User: The target is thioredoxin: MSKFGELINAQVPVLIDFYTDWNESSVSMHPVIKDVAAALGDKAKVIKIDVDKNQELAEALRIKGLPTLMIYKEGQMIWRQSGELDANTIIGIVQEQFSL

The starting binder is a nanobody, numbered sequentially along its chain: DVQLVESGGGLVQPGGSLRLSCAASGRTEGVYAEGWFRQAPGKEREFIGAIRVKRRYKYYALSEKGRFTISRDNSKNTLYLQMNSLRPEDTAVYYCAARISSSEKNGYTDYWGQGTLVTVSS

This is the structural model for those sequences.
Amino acid sequence: MSKFGELINAQVPVLIDFYTDWNESSVSMHPVIKDVAAALGDKAKVIKIDVDKNQELAEALRIKGLPTLMIYKEGQMIWRQSGELDANTIIGIVQEQFSL
Amino acid sequence: DVQLVESGGGLVQPGGSLRLSCAASGRTEGVYAEGWFRQAPGKEREFIGAIRVKRRYKYYALSEKGRFTISRDNSKNTLYLQMNSLRPEDTAVYYCAARISSSEKNGYTDYWGQGTLVTVSS
């Protein structure tokens, strides 16, 4: 019953941004993720996880490059990609996971 | 406080290899992560990668293409950066950093070394 396990078992898709403030690309993604969250509203959960504060989780998920984005649906990781993406691209990817 | 001293920089030919060292001393008990950065002339400082001290888990900037490897010798309290297949664009001052959790909130305090120059020239 981990806090992470509770986060990924939402009724909507969960987009997760794994980051470190040491990495400029991770920092550049913060406003992008904010825009994605605003666009998706309550249709998805959008959360950010600091890998320096969540080291065991980052290791278990084998995160090696940052930033890394993941989408969970019904508690399962269905998509991940490392690197920067623009907001429209991320929105489109998450919208494909809606129950439509 | 944490003191960091880089060494191992120098002149190397393109295609060559170089290993940088970063010796840490002082009050290191709270260090969560140690990392490598570089700064080329006229550019902003660039993150290369980091290792978590306790778990030896590593993460890198995605612009790094697998030519650089971070490792740590816990018995010597020393961080390493192995650089292979060096190119002229890798010319920069290389810095190590240590991240310690702040006693206030979930913040961090970063300590920096003075840097070591790596020059890659043909």

All structures and binding outcomes here are computed predictions, not laboratory measurements. What does Asn106Asp in the binder do?

Model: It is predicted to be neutral, so the starting design remains the template, the best design so far. Either side chain at this CDR3 position only grazes target Lys53, although binder Arg99 gains a salt bridge to target Asp21.

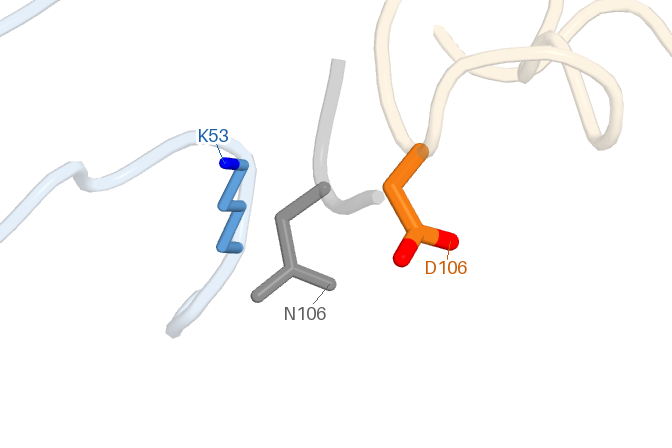
Asn106Asp beside target Lys53, with the old side chain gray, the new one orange and the target blue. Dashes in these pictures mark polar contacts in a single prediction; the discussion ignores those that don't recur across predictions.

User: What about Gly107Ser?

Model: This change is also predicted to be neutral and is dropped. Neither residue at this CDR3 position holds a target contact. Elsewhere, binder Tyr32 meets target Asp52 and binder Arg99 pairs with target Asp21, without evident benefit.

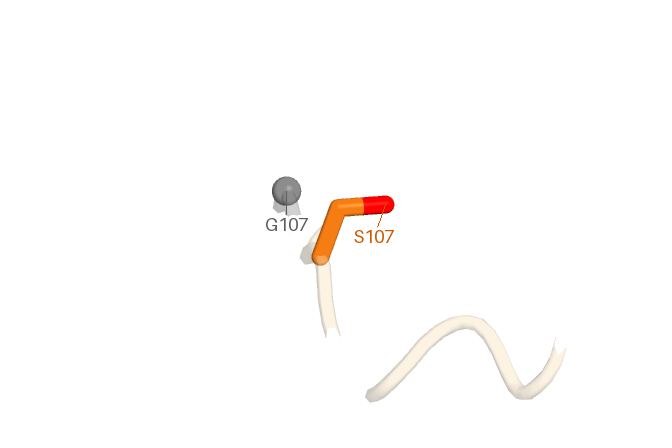
The binder's Gly107Ser, with no target residue near enough to draw.

User: And Lys58Tyr in CDR2?

Model: The prediction is neutral, and the template stays. The lysine only brushes target Ile63 and Lys64. The tyrosine candidate cannot be placed reliably on the target, so its contacts are uncertain.

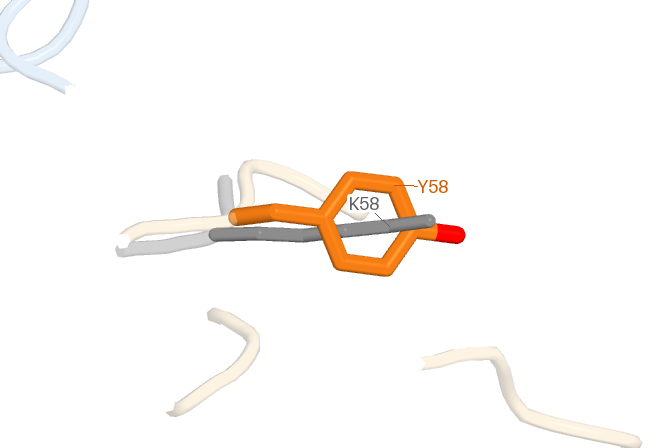
Lys58Tyr on the binder, with no target residue in drawing range.

User: How does Ala33Thr in CDR1 fare?

Model: It is predicted to boost binding, and this candidate becomes the template. Threonine keeps alanine's packing against target Trp22 and adds a hydrogen bond to target Gln55, so its small, hydroxyl-bearing side chain probably suits this partly polar spot. Binder Tyr108 also trades a hydrogen bond to the backbone of target Asp52 for one to target Asp50.

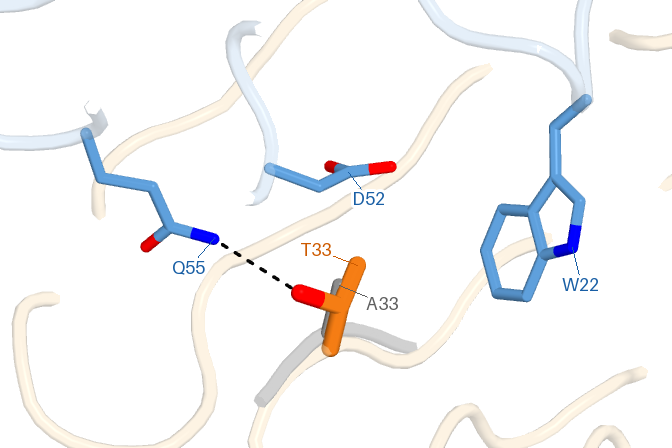
Ala33Thr with target Trp22, Asp52 and Gln55.

User: What happens with Arg99Tyr in CDR3?

Model: It is predicted to be strongly deleterious, so arginine stays. Arginine lies against target Trp22 and forms a salt bridge with target Asp52. Losing that charge pair is a plausible cause, but the tyrosine candidate's modelled placement is too uncertain to read.

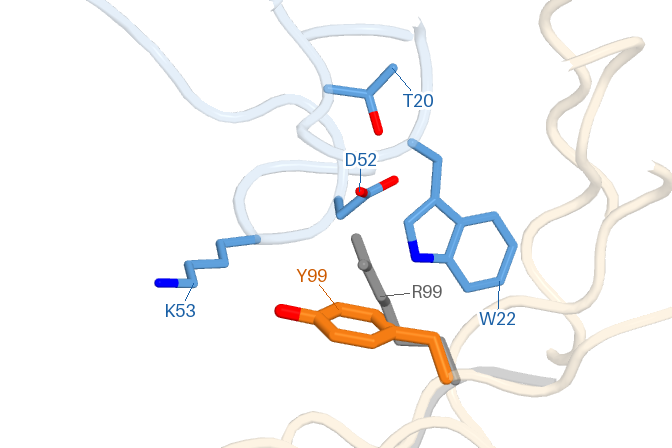
Arg99Tyr with target Thr20, Trp22, Asp52 and Lys53.

User: And Lys54Arg?

Model: Swapping these positive residues is predicted to be neutral, and lysine remains. Neither makes a lasting target contact from this CDR2 position.

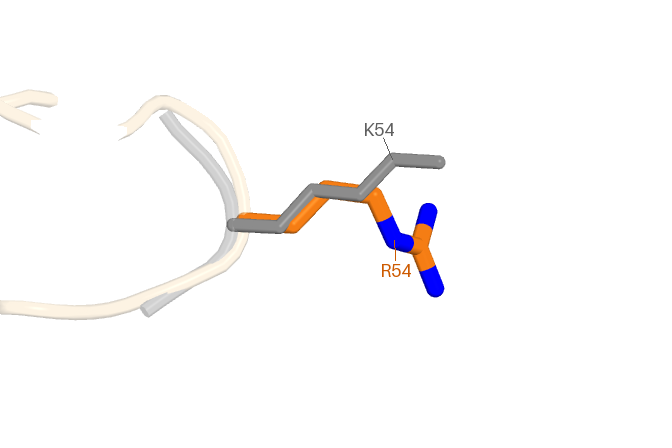
The binder's Lys54Arg, with no target residue close enough to show.

User: What does Gly107Ser do on the current template?

Model: Again it is predicted to be neutral and is left out. Glycine now skims target Lys53, while serine has no consistent contact, so little appears to be at stake.

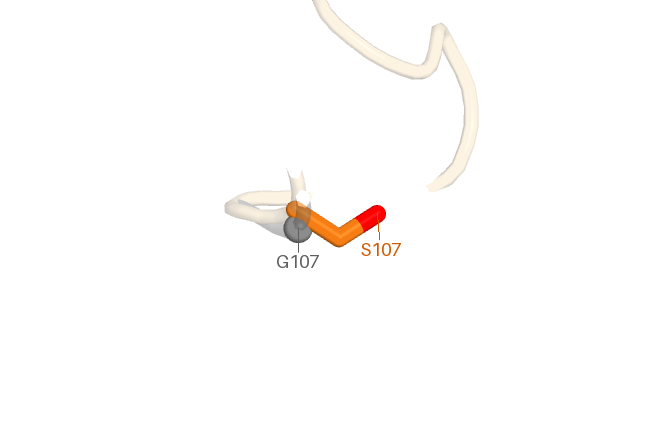
Gly107Ser on the binder, with no target residue within drawing distance.

User: How about Tyr57Ile in CDR2?

Model: This change is predicted to diminish binding and is not kept. Tyrosine rests against target Ala58 and Glu59 and hydrogen-bonds to the backbone of target Ile63. Isoleucine, shorter and without a hydroxyl, retains only the Glu59 contact. A backbone hydrogen bond between binder Tyr60 and target Leu66 also disappears.

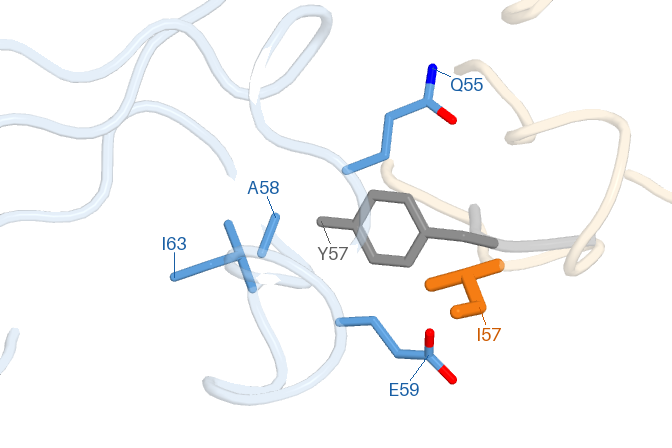
Tyr57Ile with target Gln55, Ala58, Glu59 and Ile63.

User: What comes of Arg52Gly in CDR2?

Model: It is predicted to boost binding greatly, giving a new template. Arginine packs against and hydrogen-bonds to target Gln55, which glycine hardly reaches. However, the backbone of binder Tyr32 now bonds to that glutamine, and binder Thr33 gains packing and a hydrogen bond with target Asp52. Removing the long side chain may let CDR1 settle closer, outweighing the loss of the backbone bond between binder Tyr60 and target Leu66.

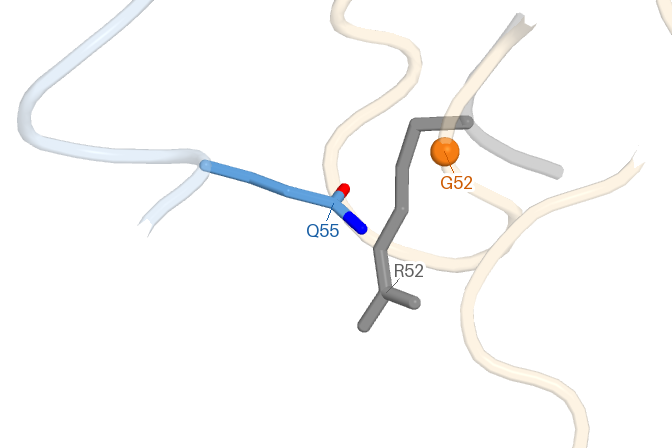
Arg52Gly beside target Gln55.

User: And Tyr57His?

Model: Histidine is predicted to be deleterious, so tyrosine stays. It keeps the hydrogen bond to the target's Ile63 backbone and contacts with Ala58 and Glu59, but exchanges packing against target Val51, Gln55 and Ile63 for Arg62. Binder Tyr59 also loses its bond to target Thr20. Together with the isoleucine result, this suggests that tyrosine's broad coverage matters.

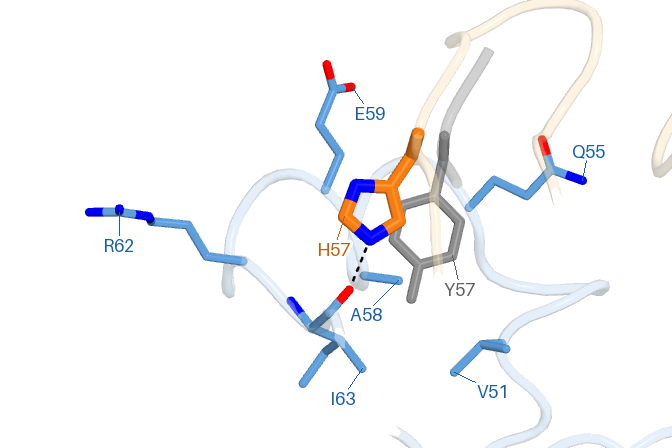
Tyr57His with target Val51, Gln55, Ala58, Glu59, Arg62 and Ile63.

User: What about Tyr59Asp in CDR2?

Model: It is predicted to diminish binding sharply and is discarded. Tyrosine hydrogen-bonds to target Thr20 and Asp52 and packs against target Thr20, Val51, Lys64 and Leu66. Aspartate bonds to target Asn23 and the Leu66 backbone, but packs only against Leu66. Binder Thr33 and Tyr57 lose contacts too, though binder Arg55 gains some. A short, charged group probably cannot fill the ring's partly hydrophobic site.

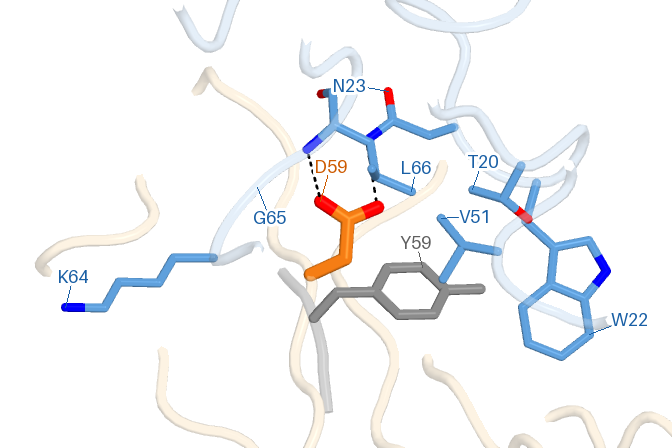
Tyr59Asp with target Thr20, Trp22, Asn23, Val51, Lys64, Gly65 and Leu66.

User: How does Arg55Tyr in CDR2 fare?

Model: It is predicted to be neutral, leaving the template as it is. Both residues lie against target Gln55 and Glu56. The salt bridge to target Glu59 goes, while binder Tyr32 picks up a contact with target Lys53.

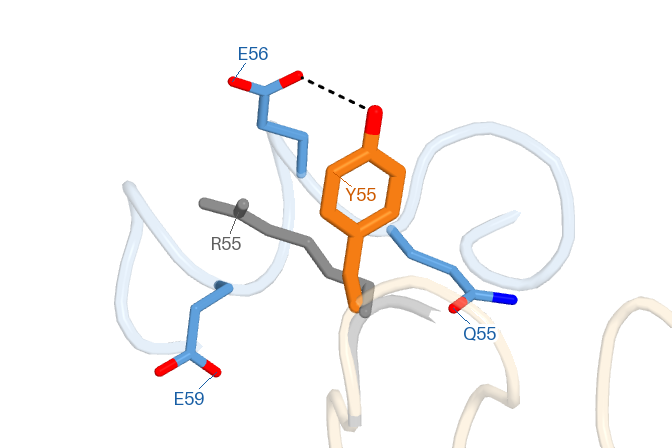
Arg55Tyr with target Gln55, Glu56 and Glu59.

User: And Tyr108Ser in CDR3?

Model: Serine is predicted to be neutral and is not adopted. Tyrosine hydrogen-bonds to target Asp50 and packs against it and target Lys53, whereas serine holds no contact. Target Asp52 gains packing from binder Tyr32 but loses its bond to binder Thr33. The contacts do not readily explain why these losses are tolerated.

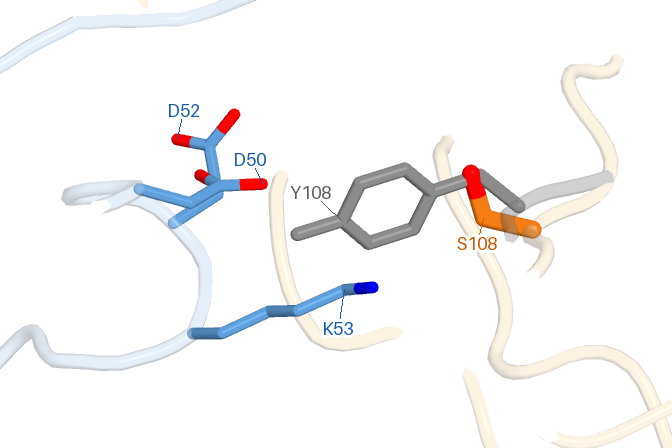
Tyr108Ser with target Asp50, Asp52 and Lys53.

User: What does Arg55His do?

Model: A neutral effect is predicted, and arginine remains. Like tyrosine, histidine preserves the packing against target Gln55 and Glu56 without the salt bridge to target Glu59, suggesting that this charge pair is dispensable.

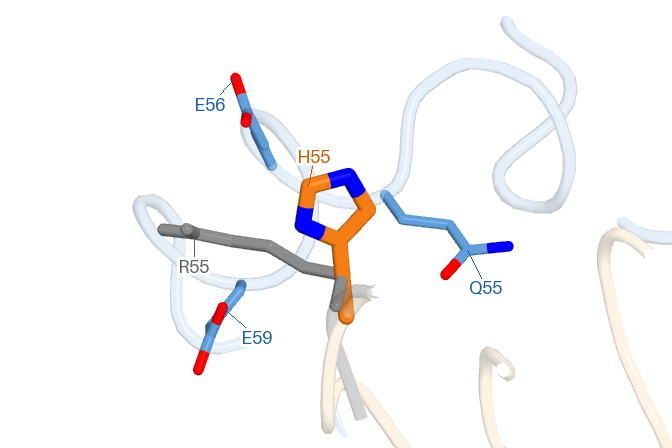
Arg55His with target Gln55, Glu56 and Glu59.

User: How about Tyr108Leu?

Model: Leucine is predicted to be deleterious, so the template keeps tyrosine. Packing against target Lys53 survives and binder Tyr32 and Arg99 gain contacts, but those with target Asp50 vanish. Serine loses them too without penalty, so the cost may instead come from holding a greasy side chain among charged residues.

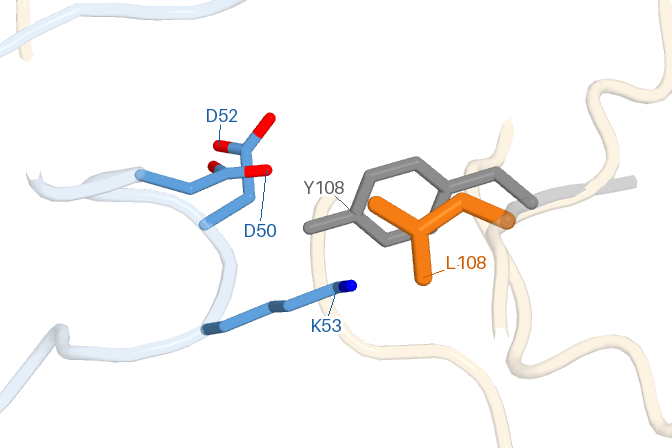
Tyr108Leu with target Asp50, Asp52 and Lys53.

User: And Asn106Asp on this template?

Model: Once more it is predicted to be neutral and is set aside. The asparagine's backbone now hydrogen-bonds to target Lys53, while aspartate makes only a glancing contact, so that bond seems to contribute little.

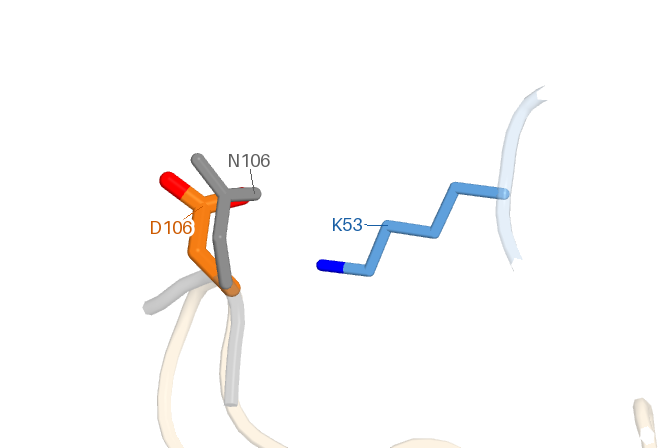
Asn106Asp beside target Lys53.

User: What happens with Tyr32Val in CDR1?

Model: This change is predicted to be beneficial and enters the template. Both residues hydrogen-bond to target Gln55 through their own backbone, and binder Tyr59 gains packing against target Asp52. The smaller side chain may allow a snugger fit, though its own contacts do not explain the gain.

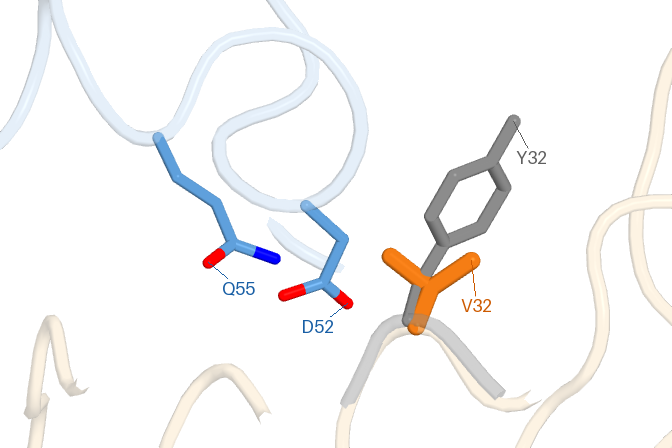
Tyr32Val with target Asp52 and Gln55.

User: What about Gly35Tyr in CDR1?

Model: It is predicted to be highly deleterious, so glycine stays. Glycine scarcely meets target Trp22, whereas tyrosine packs against it and hydrogen-bonds to both it and target Asp52. Binder Trp112 also reaches target Trp22, but binder Thr33 and Ala50 lose their packing there, as binder Tyr59 does with target Asp52. The added ring probably crowds the pocket that holds the target's tryptophan.

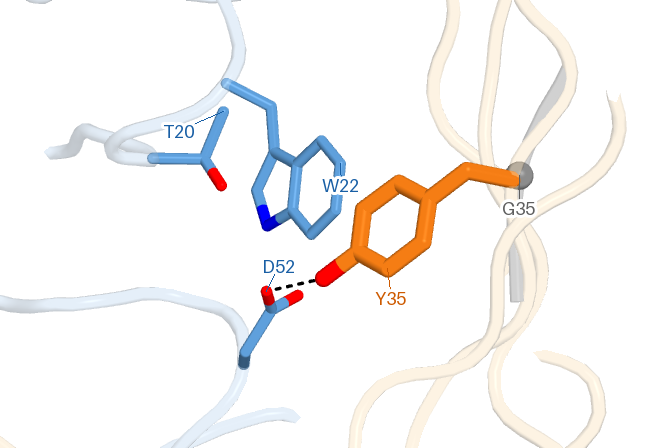
Gly35Tyr with target Thr20, Trp22 and Asp52.

User: And Glu34Asn next to it?

Model: That change is predicted to be neutral and is not carried forward. Either residue only brushes target Trp22. Binder Tyr59 loses its packing against target Asp52, which suggests that this contact alone is not decisive.

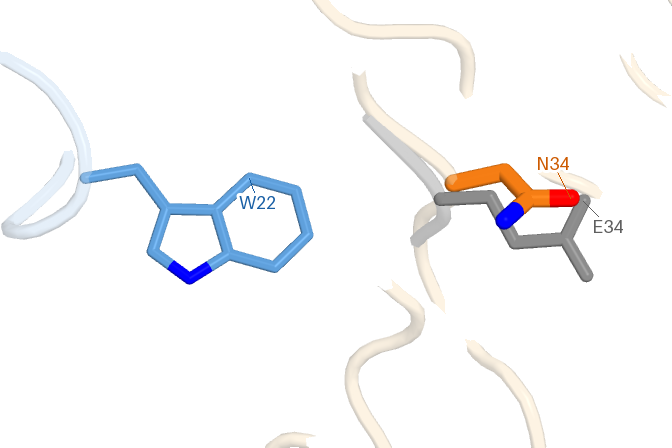
Glu34Asn beside target Trp22.

User: Which candidate is best overall?

Model: The one combining Tyr32Val, Ala33Thr and Arg52Gly, which together are predicted to boost binding greatly over the start: DVQLVESGGGLVQPGGSLRLSCAASGRTEGVVTEGWFRQAPGKEREFIGAIGVKRRYKYYALSEKGRFTISRDNSKNTLYLQMNSLRPEDTAVYYCAARISSSEKNGYTDYWGQGTLVTVSS

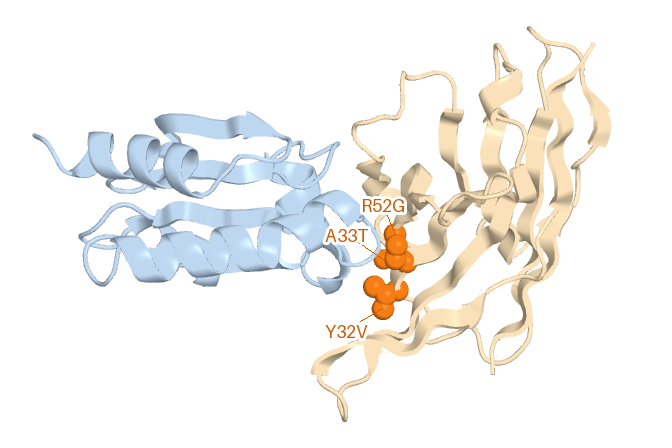
The final complex, with the target pale blue, the binder pale orange and side chains that differ from the start as orange spheres.

User: What does this target want from a binder?

Model: The predictions favor an uncrowded pocket for target Trp22, lined by binder Thr33, Phe37, Phe47, Ala50, Ala97, Arg99 and Asp110, with Gly35 leaving room. Of those lining positions, only 33 and 99 are varied: threonine at 33 offers hydrogen bonds to target Asp52 and Gln55, and arginine at 99 offers a positive charge to target Asp52.

They also favor large aromatic side chains with hydroxyls at binder 57 and 59, where tyrosines combine broad packing with hydrogen bonds. Near target Gln55, smaller residues fare better: glycine at binder 52 and valine at binder 32.

The changes to avoid, by these predictions, are bulk at binder 35, loss of binder Tyr57, Tyr59 or Arg99, and leucine at binder 108, where tyrosine or serine serves. Binder positions 34, 54, 55, 106 and 107, and less certainly 58, tolerate the changes tried but offer no predicted gain.